# Binding an edge of a phosphatase domain with a nanobody

A protein surface made of loops, strand edges and chain ends poses a mixed chemical problem. Its exposed backbone needs hydrogen-bond partners to replace water, while its nonpolar side chains need a close fit. Our target, a phosphotyrosine protein phosphatase I domain-containing protein, presents such a surface.

Target sequence: MNVLFVCSRNQWRSPTAEQVFRRYSTLAVRSAGTSRNARKSVSHDLLQWADVICVMEHKHKNRLMAEYRRIIENKPLYVLDIPDDYRYMDPALVQLLEELVPEKLGITG

Starting nanobody: QLQLVESGGGLVQAGGSMRLSCAASRNVKIDVWGWHRQAPGKQRELVAKIWQENTDYADSVKGRFTISRDNTKNTVYLQMNSLKVEDTAVYYCAALIFRRMIEYWGQGTQVTVSS

All structures and binding outcomes here are predictions, with no affinity measurements behind them. Numbering is sequential along each chain, without an antibody numbering scheme. Each variant is made from and compared with the reference, the best design so far. Substitutions are always in the binder.

## 1. K49I + M101Y

Lys49 in CDR2 only grazes the target. Met101 in CDR3 rests against target Phe21, Tyr24 and Pro102, and its backbone hydrogen-bonds to Tyr24. The modelled interface deteriorates. No reliable pose emerges to show which substitution is responsible.

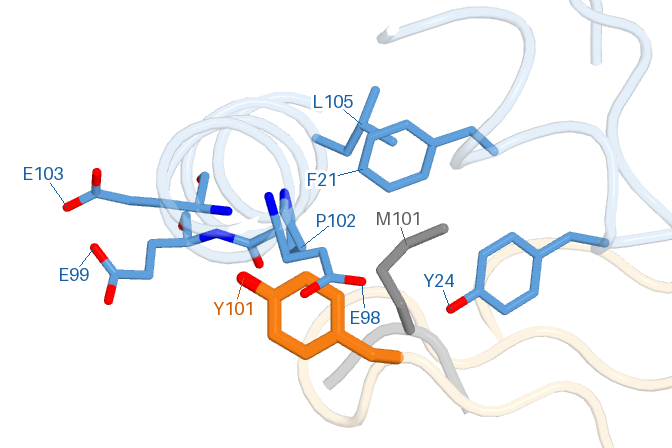
M101Y is overlaid on the reference pose near target Phe21, Tyr24 and Pro102, with the old side chain gray, the new orange and the target blue. These views use one predicted model apiece and draw its polar contacts as dashes; a bond that most other predictions lack is treated as absent in the text.

## 2. L96T + F98I

In CDR3, Leu96 touches target Leu27, while Phe98 covers target Met1, Leu105 and Gly106. This variant is predicted to bind far worse. Its placement is uncertain, but shrinking both side chains probably leaves this nonpolar patch poorly covered.

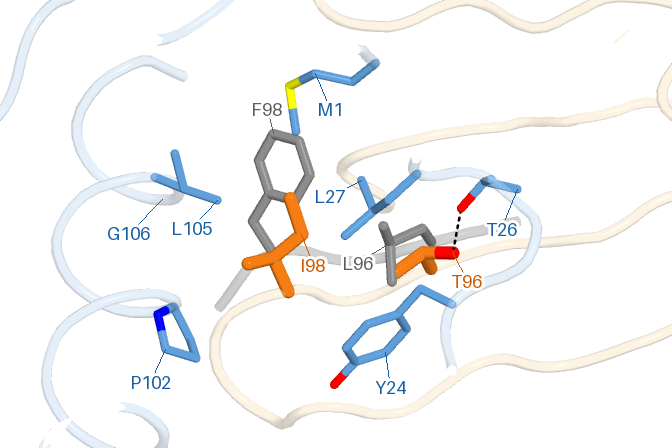
L96T + F98I is shown near target Met1, Leu27 and Leu105.

## 3. V32L + M101E

Val32 in CDR1 brushes target Met1 and Thr26, and Met101 lies against the target's Phe21, Tyr24 and Pro102 rings. The pair is computed to be strongly unfavorable, with no dependable pose. Burying a charge among those rings may be costly, although that substitution is not isolated.

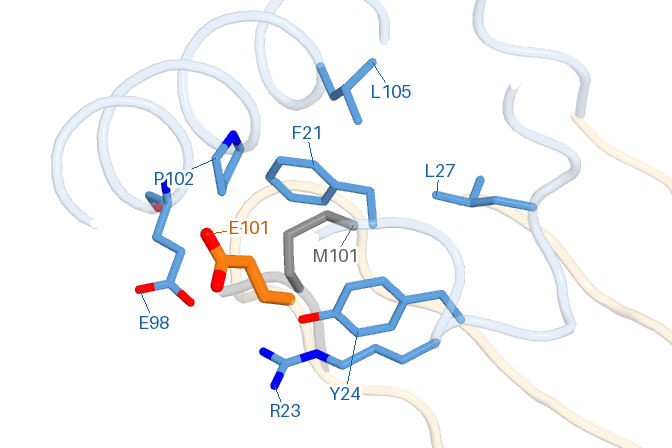
M101E is overlaid on the reference pose beside target Phe21, Tyr24 and Pro102.

## 4. K29Y + F98W

Lys29 in CDR1 hydrogen-bonds to the backbone of target Gly109, and Phe98 sits on the target's Met1 and Leu105 patch. The modelled interface deteriorates sharply, leaving the new contacts uncertain. An oversized indole, the lost lysine, or both could be responsible.

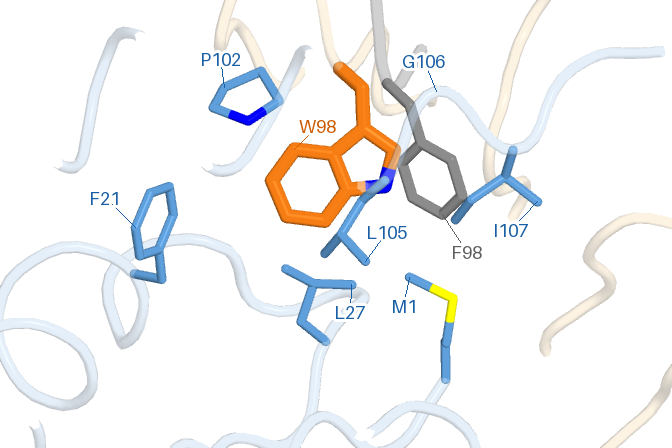
F98W is shown among target Met1, Leu105 and Gly106.

## 5. Q52R + A94L

Gln52 in CDR2 hydrogen-bonds to the backbone of target Thr108, while Ala94 in CDR3 scarcely reaches target Thr26. The variant is predicted to bind better and replaces the start as the reference.

Arg52 keeps the backbone bond, and Leu94 reaches target Ser25 and Thr26, plausibly filling empty space. Binder Val32 now meets target Thr26, binder Trp51 meets target Val52, and binder Asn54 bonds to target Asp51, although the binder's Lys29 loses its bond.

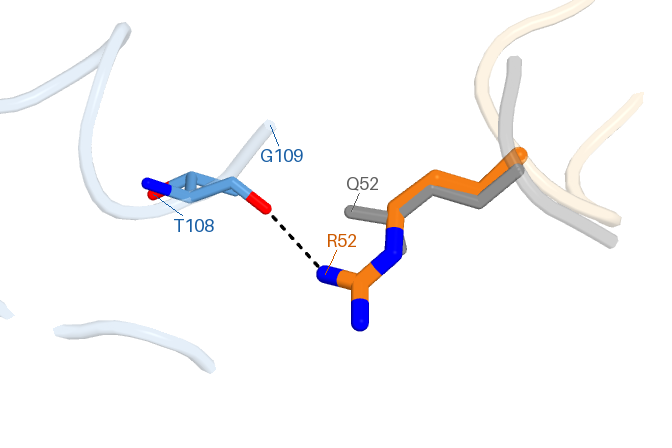
Q52R is shown beside target Thr108 and Gly109.

## 6. E103Q

Glu103 in CDR3 lies along the target's Tyr24–Thr26 loop, hydrogen-bonding to the Ser25 and Thr26 backbone and the Thr26 side chain. Predicted binding is far worse, and no clear pose results. Since glutamine is nearly the same size, the loop probably needs the carboxylate, a stronger hydrogen-bond acceptor than an amide.

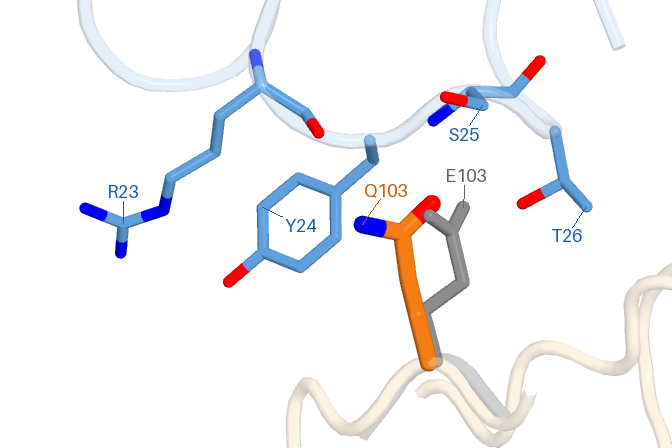
E103Q is overlaid on the reference pose at target Tyr24, Ser25 and Thr26.

## 7. E103W

The same loop-binding glutamate becomes tryptophan. This substitution is computed to be highly unfavorable. The pose is unresolved, but a bulky indole cannot accept hydrogen bonds as a carboxylate does, which fits the previous explanation.

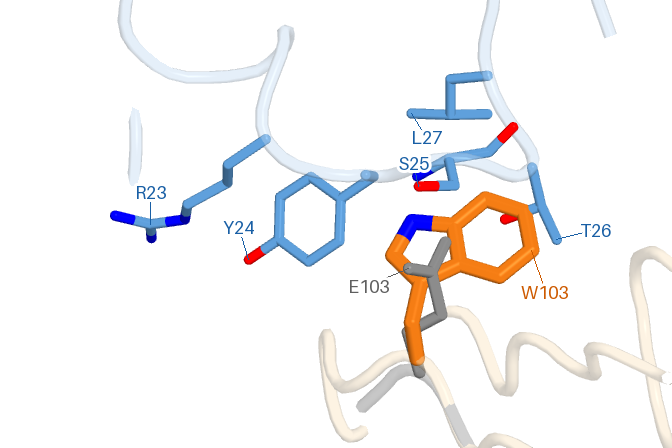
E103W is overlaid on the reference pose along target Arg23 to Leu27.

## 8. V32L + L94V

Val32 and Leu94 both touch target Thr26, and Leu94 also reaches target Ser25. The modelled interface deteriorates. Leu32 adds contact with target Met1, while Val94 loses Ser25. Extra bulk at one position apparently does not make up for less at the other.

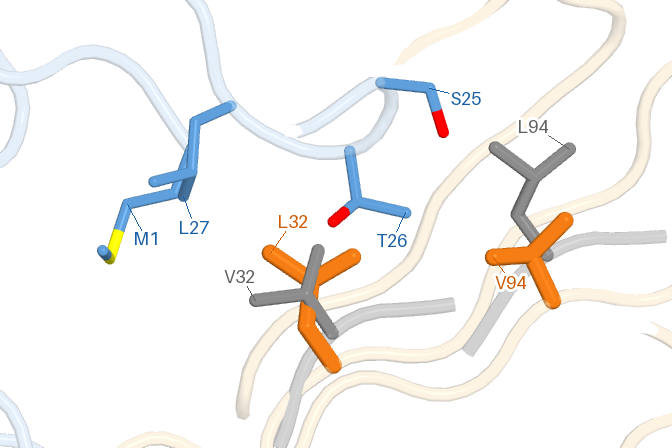
V32L + L94V is shown around target Met1, Ser25 and Thr26.

## 9. R52I

Arg52 hydrogen-bonds to the backbone of target Thr108. With isoleucine there, the nanobody is predicted to bind worse. Ile52 only skims Thr108, and its side chain cannot donate a hydrogen bond. That loss likely outweighs the return of binder Lys29's bond to target Gly109.

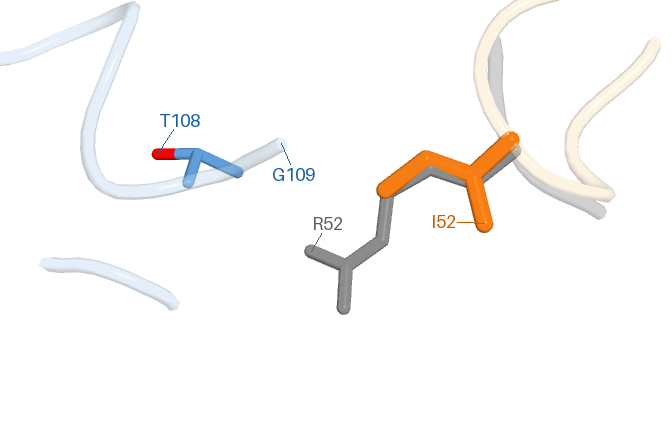
R52I is shown near target Thr108 and Gly109.

## 10. D31N

Asp31 in CDR1 makes marginal contact with Gly109, the last residue of the target as modelled. The modelled interface improves, and this variant becomes the reference. Asn31 settles against Gly109, perhaps because a neutral amide avoids repulsion from the terminal carboxylate.

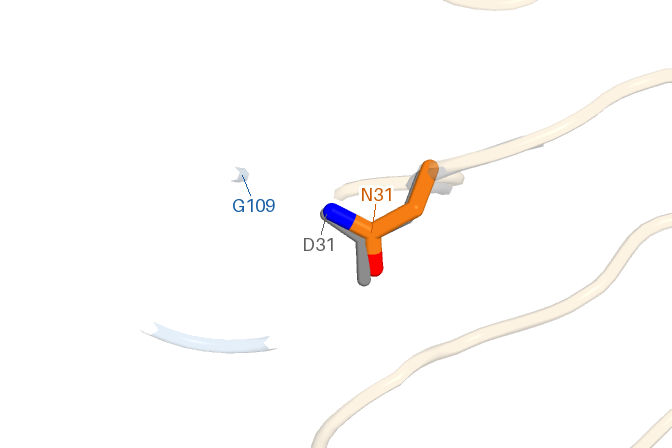
D31N is shown beside target Gly109.

## 11. R52N + F98Y

Arg52 touches and hydrogen-bonds to target Thr108, while Phe98 contacts target Met1, Leu105 and Gly109. The combination is computed to be very unfavorable and gives no trustworthy pose. Asparagine may be too short, and tyrosine's hydroxyl may suit the nonpolar patch poorly.

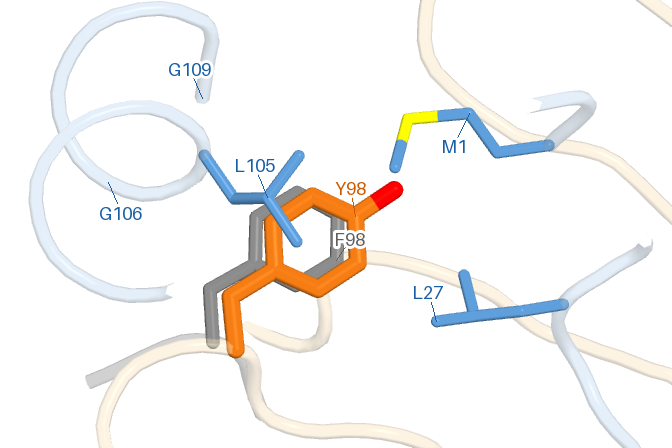
F98Y is overlaid on the reference pose near target Met1, Leu105 and Gly109.

## 12. V32Y + L96N

Val32 rests on target Thr26, and Leu96 spans target Tyr24, Thr26 and Leu27. The modelled interface deteriorates severely. Without a settled pose, crowding by tyrosine and burial of a polar amide both remain possible causes.

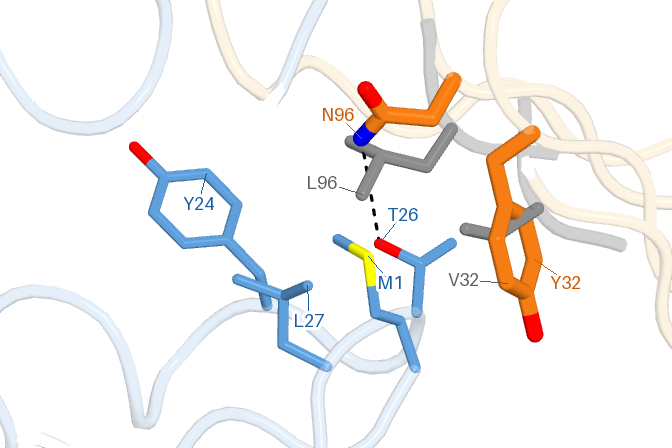
V32Y + L96N is shown with target Tyr24, Thr26 and Leu27.

## 13. W51I + N54H

Trp51 in CDR2 covers target Met1, Asp51, Val52 and Thr108 and bonds to the Gly109 backbone. Binder Asn54 bonds to target Asp51. The variant is predicted to bind much worse and cannot be placed reliably. Losing the broad indole is a plausible cause, though histidine may contribute.

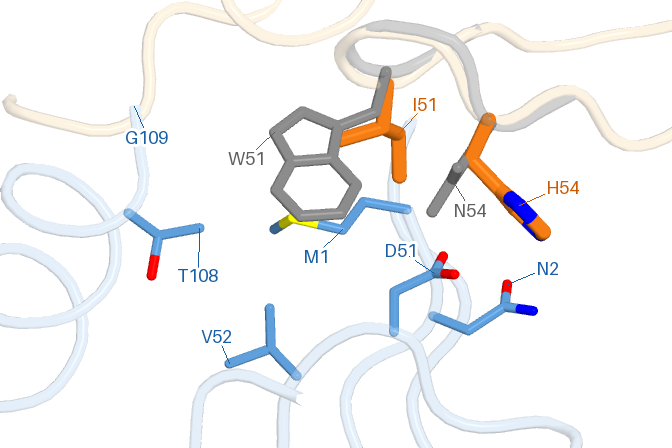
W51I + N54H is overlaid on the reference pose near target Met1, Asp51 and Gly109.

## 14. R52Q + F98L

Arg52 holds target Thr108, and Phe98 lies over target Met1, Leu105 and Gly109. This pair is computed to be unfavorable. Gln52 makes no lasting contact, and Leu98 keeps Met1 and Leu105 but misses Gly109. Binder Asn31 and Trp51 also lose their links to Gly109, suggesting a looser hold on the target's tail.

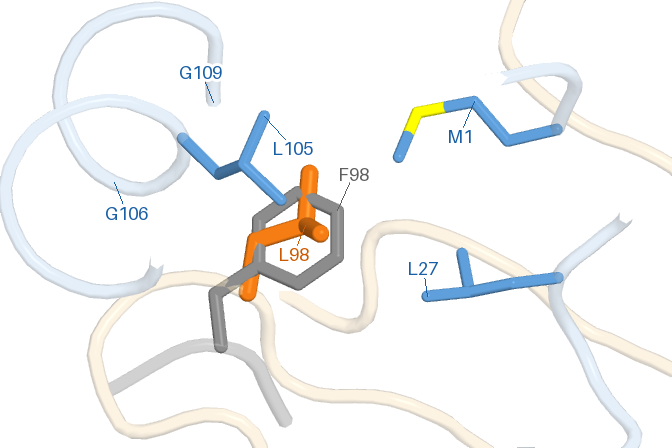
F98L is shown among target Met1, Leu105 and Gly109.

## 15. V32P + W51Y

Val32 touches target Thr26, while Trp51 bridges target Met1, Asp51, Val52 and the tail. The modelled interface deteriorates greatly. Pro32 contacts target Met1 and Thr26, but Tyr51 retains only Met1 and Asp51, and binder Arg52 loses its backbone bond. The smaller ring may fail to reach the tail, and proline may distort CDR1.

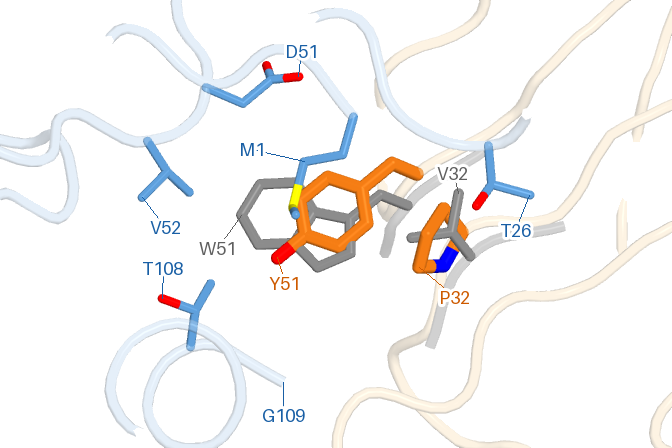
V32P + W51Y is shown with target Met1, Thr26, Asp51 and Thr108.

## 16. R52Q

Arg52, the partner of target Thr108, now changes to glutamine alone. Predicted binding is worse. Gln52 still bonds to the Thr108 backbone and also touches target Gly109, so the bond alone does not explain arginine's advantage. Its positive charge near the chain end may matter. This substitution could also account for the outcome of variant 14, leaving the cost of Leu98 uncertain.

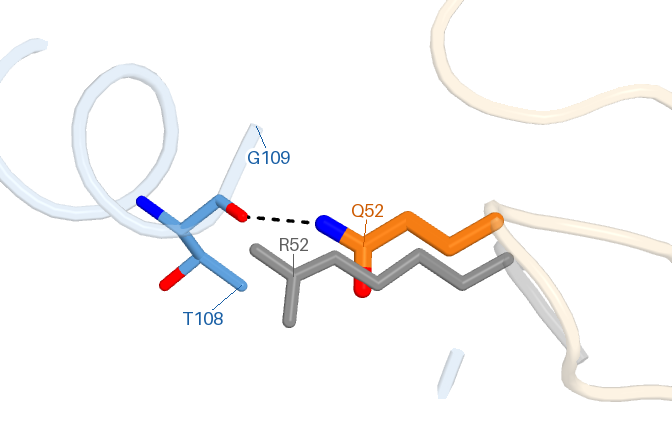
R52Q is shown next to target Thr108 and Gly109.

## 17. T55P + R100T

Neither Thr55 in CDR2 nor Arg100 in CDR3 makes persistent contact with the target. The pair is computed to be favorable, and both substitutions enter the reference.

The new residues make no steady contact either, and some contacts disappear, including binder Asn31 with target Gly109 and binder Asn54 with target Asp51. The contacts do not explain the gain, though an effect on loop shape is possible.

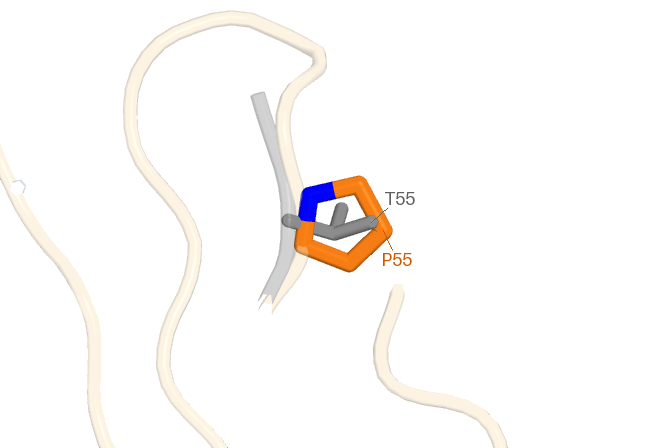
T55P is shown with no target residue close enough to draw.

## 18. R52E

Arg52 still bonds to the backbone of target Thr108, and glutamate reverses its charge. The variant is predicted to bind far worse. Glu52 hardly reaches Thr108, and binder Trp51 and Phe98 lose their links to target Gly109. Repulsion from the chain end would fit the single substitutions here, in which neutral side chains fall between arginine and glutamate.

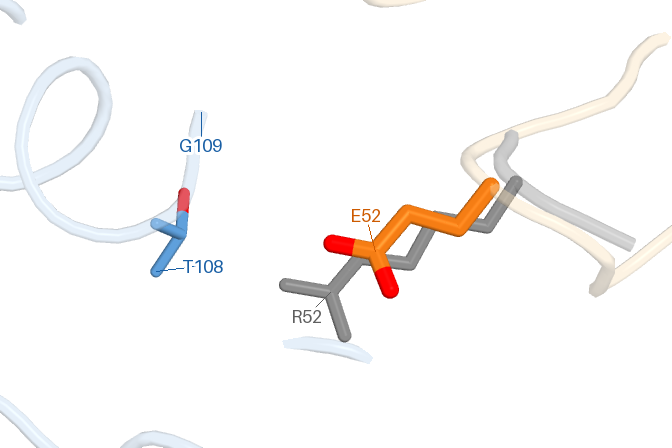
R52E is shown by target Thr108 and Gly109.

## 19. M101Y + E103I

Met101 contacts target Tyr24, Pro102 and Leu105, while Glu103 bonds to target Ser25 and Thr26. The modelled interface deteriorates drastically. The nanobody adopts a different pose, with Tyr101 on target Gln48 and Trp49 and Ile103 on target Asn74. Losing the carboxylate may suffice to release the original site, although both substitutions could contribute.

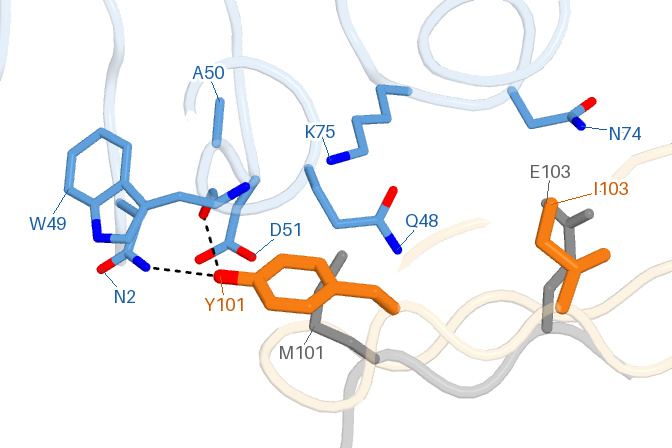
M101Y + E103I is shown near target Gln48, Trp49 and Asn74, with the reference binder overlaid on the new pose.

## What this target wants from a binder

The best design is variant 17, which carries D31N + Q52R + T55P + A94L + R100T. It is predicted to bind far better than the start, with a confidently modelled interface.

Its sequence: QLQLVESGGGLVQAGGSMRLSCAASRNVKINVWGWHRQAPGKQRELVAKIWRENPDYADSVKGRFTISRDNTKNTVYLQMNSLKVEDTAVYYCLALIFRTMIEYWGQGTQVTVSS

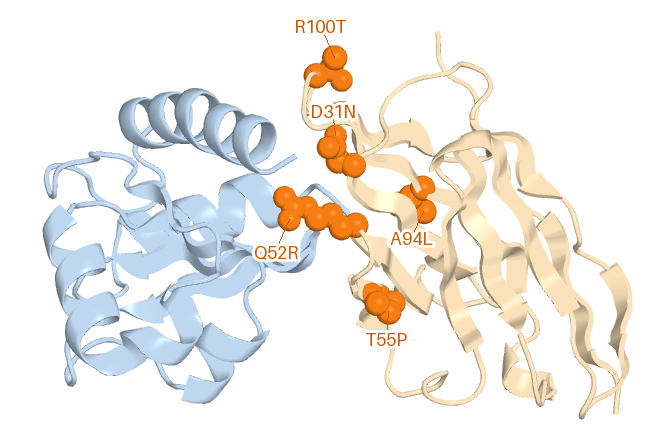
The whole complex shows the target in pale blue and the binder in pale orange, with side chains that differ from the start as orange spheres.

At the target's Tyr24–Leu27 stretch, the predictions favor a carboxylate at binder position 103 to accept hydrogen bonds, surrounded by nonpolar packing from Val32, Leu94, Leu96 and Met101. The binder's framework residues His36 and Trp105 rest against target Ser25.

Where the target's chain ends meet, they favor the binder's broad Trp51 and Phe98 rings, a positively charged donor at position 52 and a neutral amide at position 31. These charge preferences may depend on the target ending at Gly109, which a longer protein might not.

The clearest things to avoid are replacing binder Glu103 and placing acids near the target's tail. Paired substitutions also argue, less directly, against resizing the aromatic rings or putting polar side chains at binder positions 96 and 101.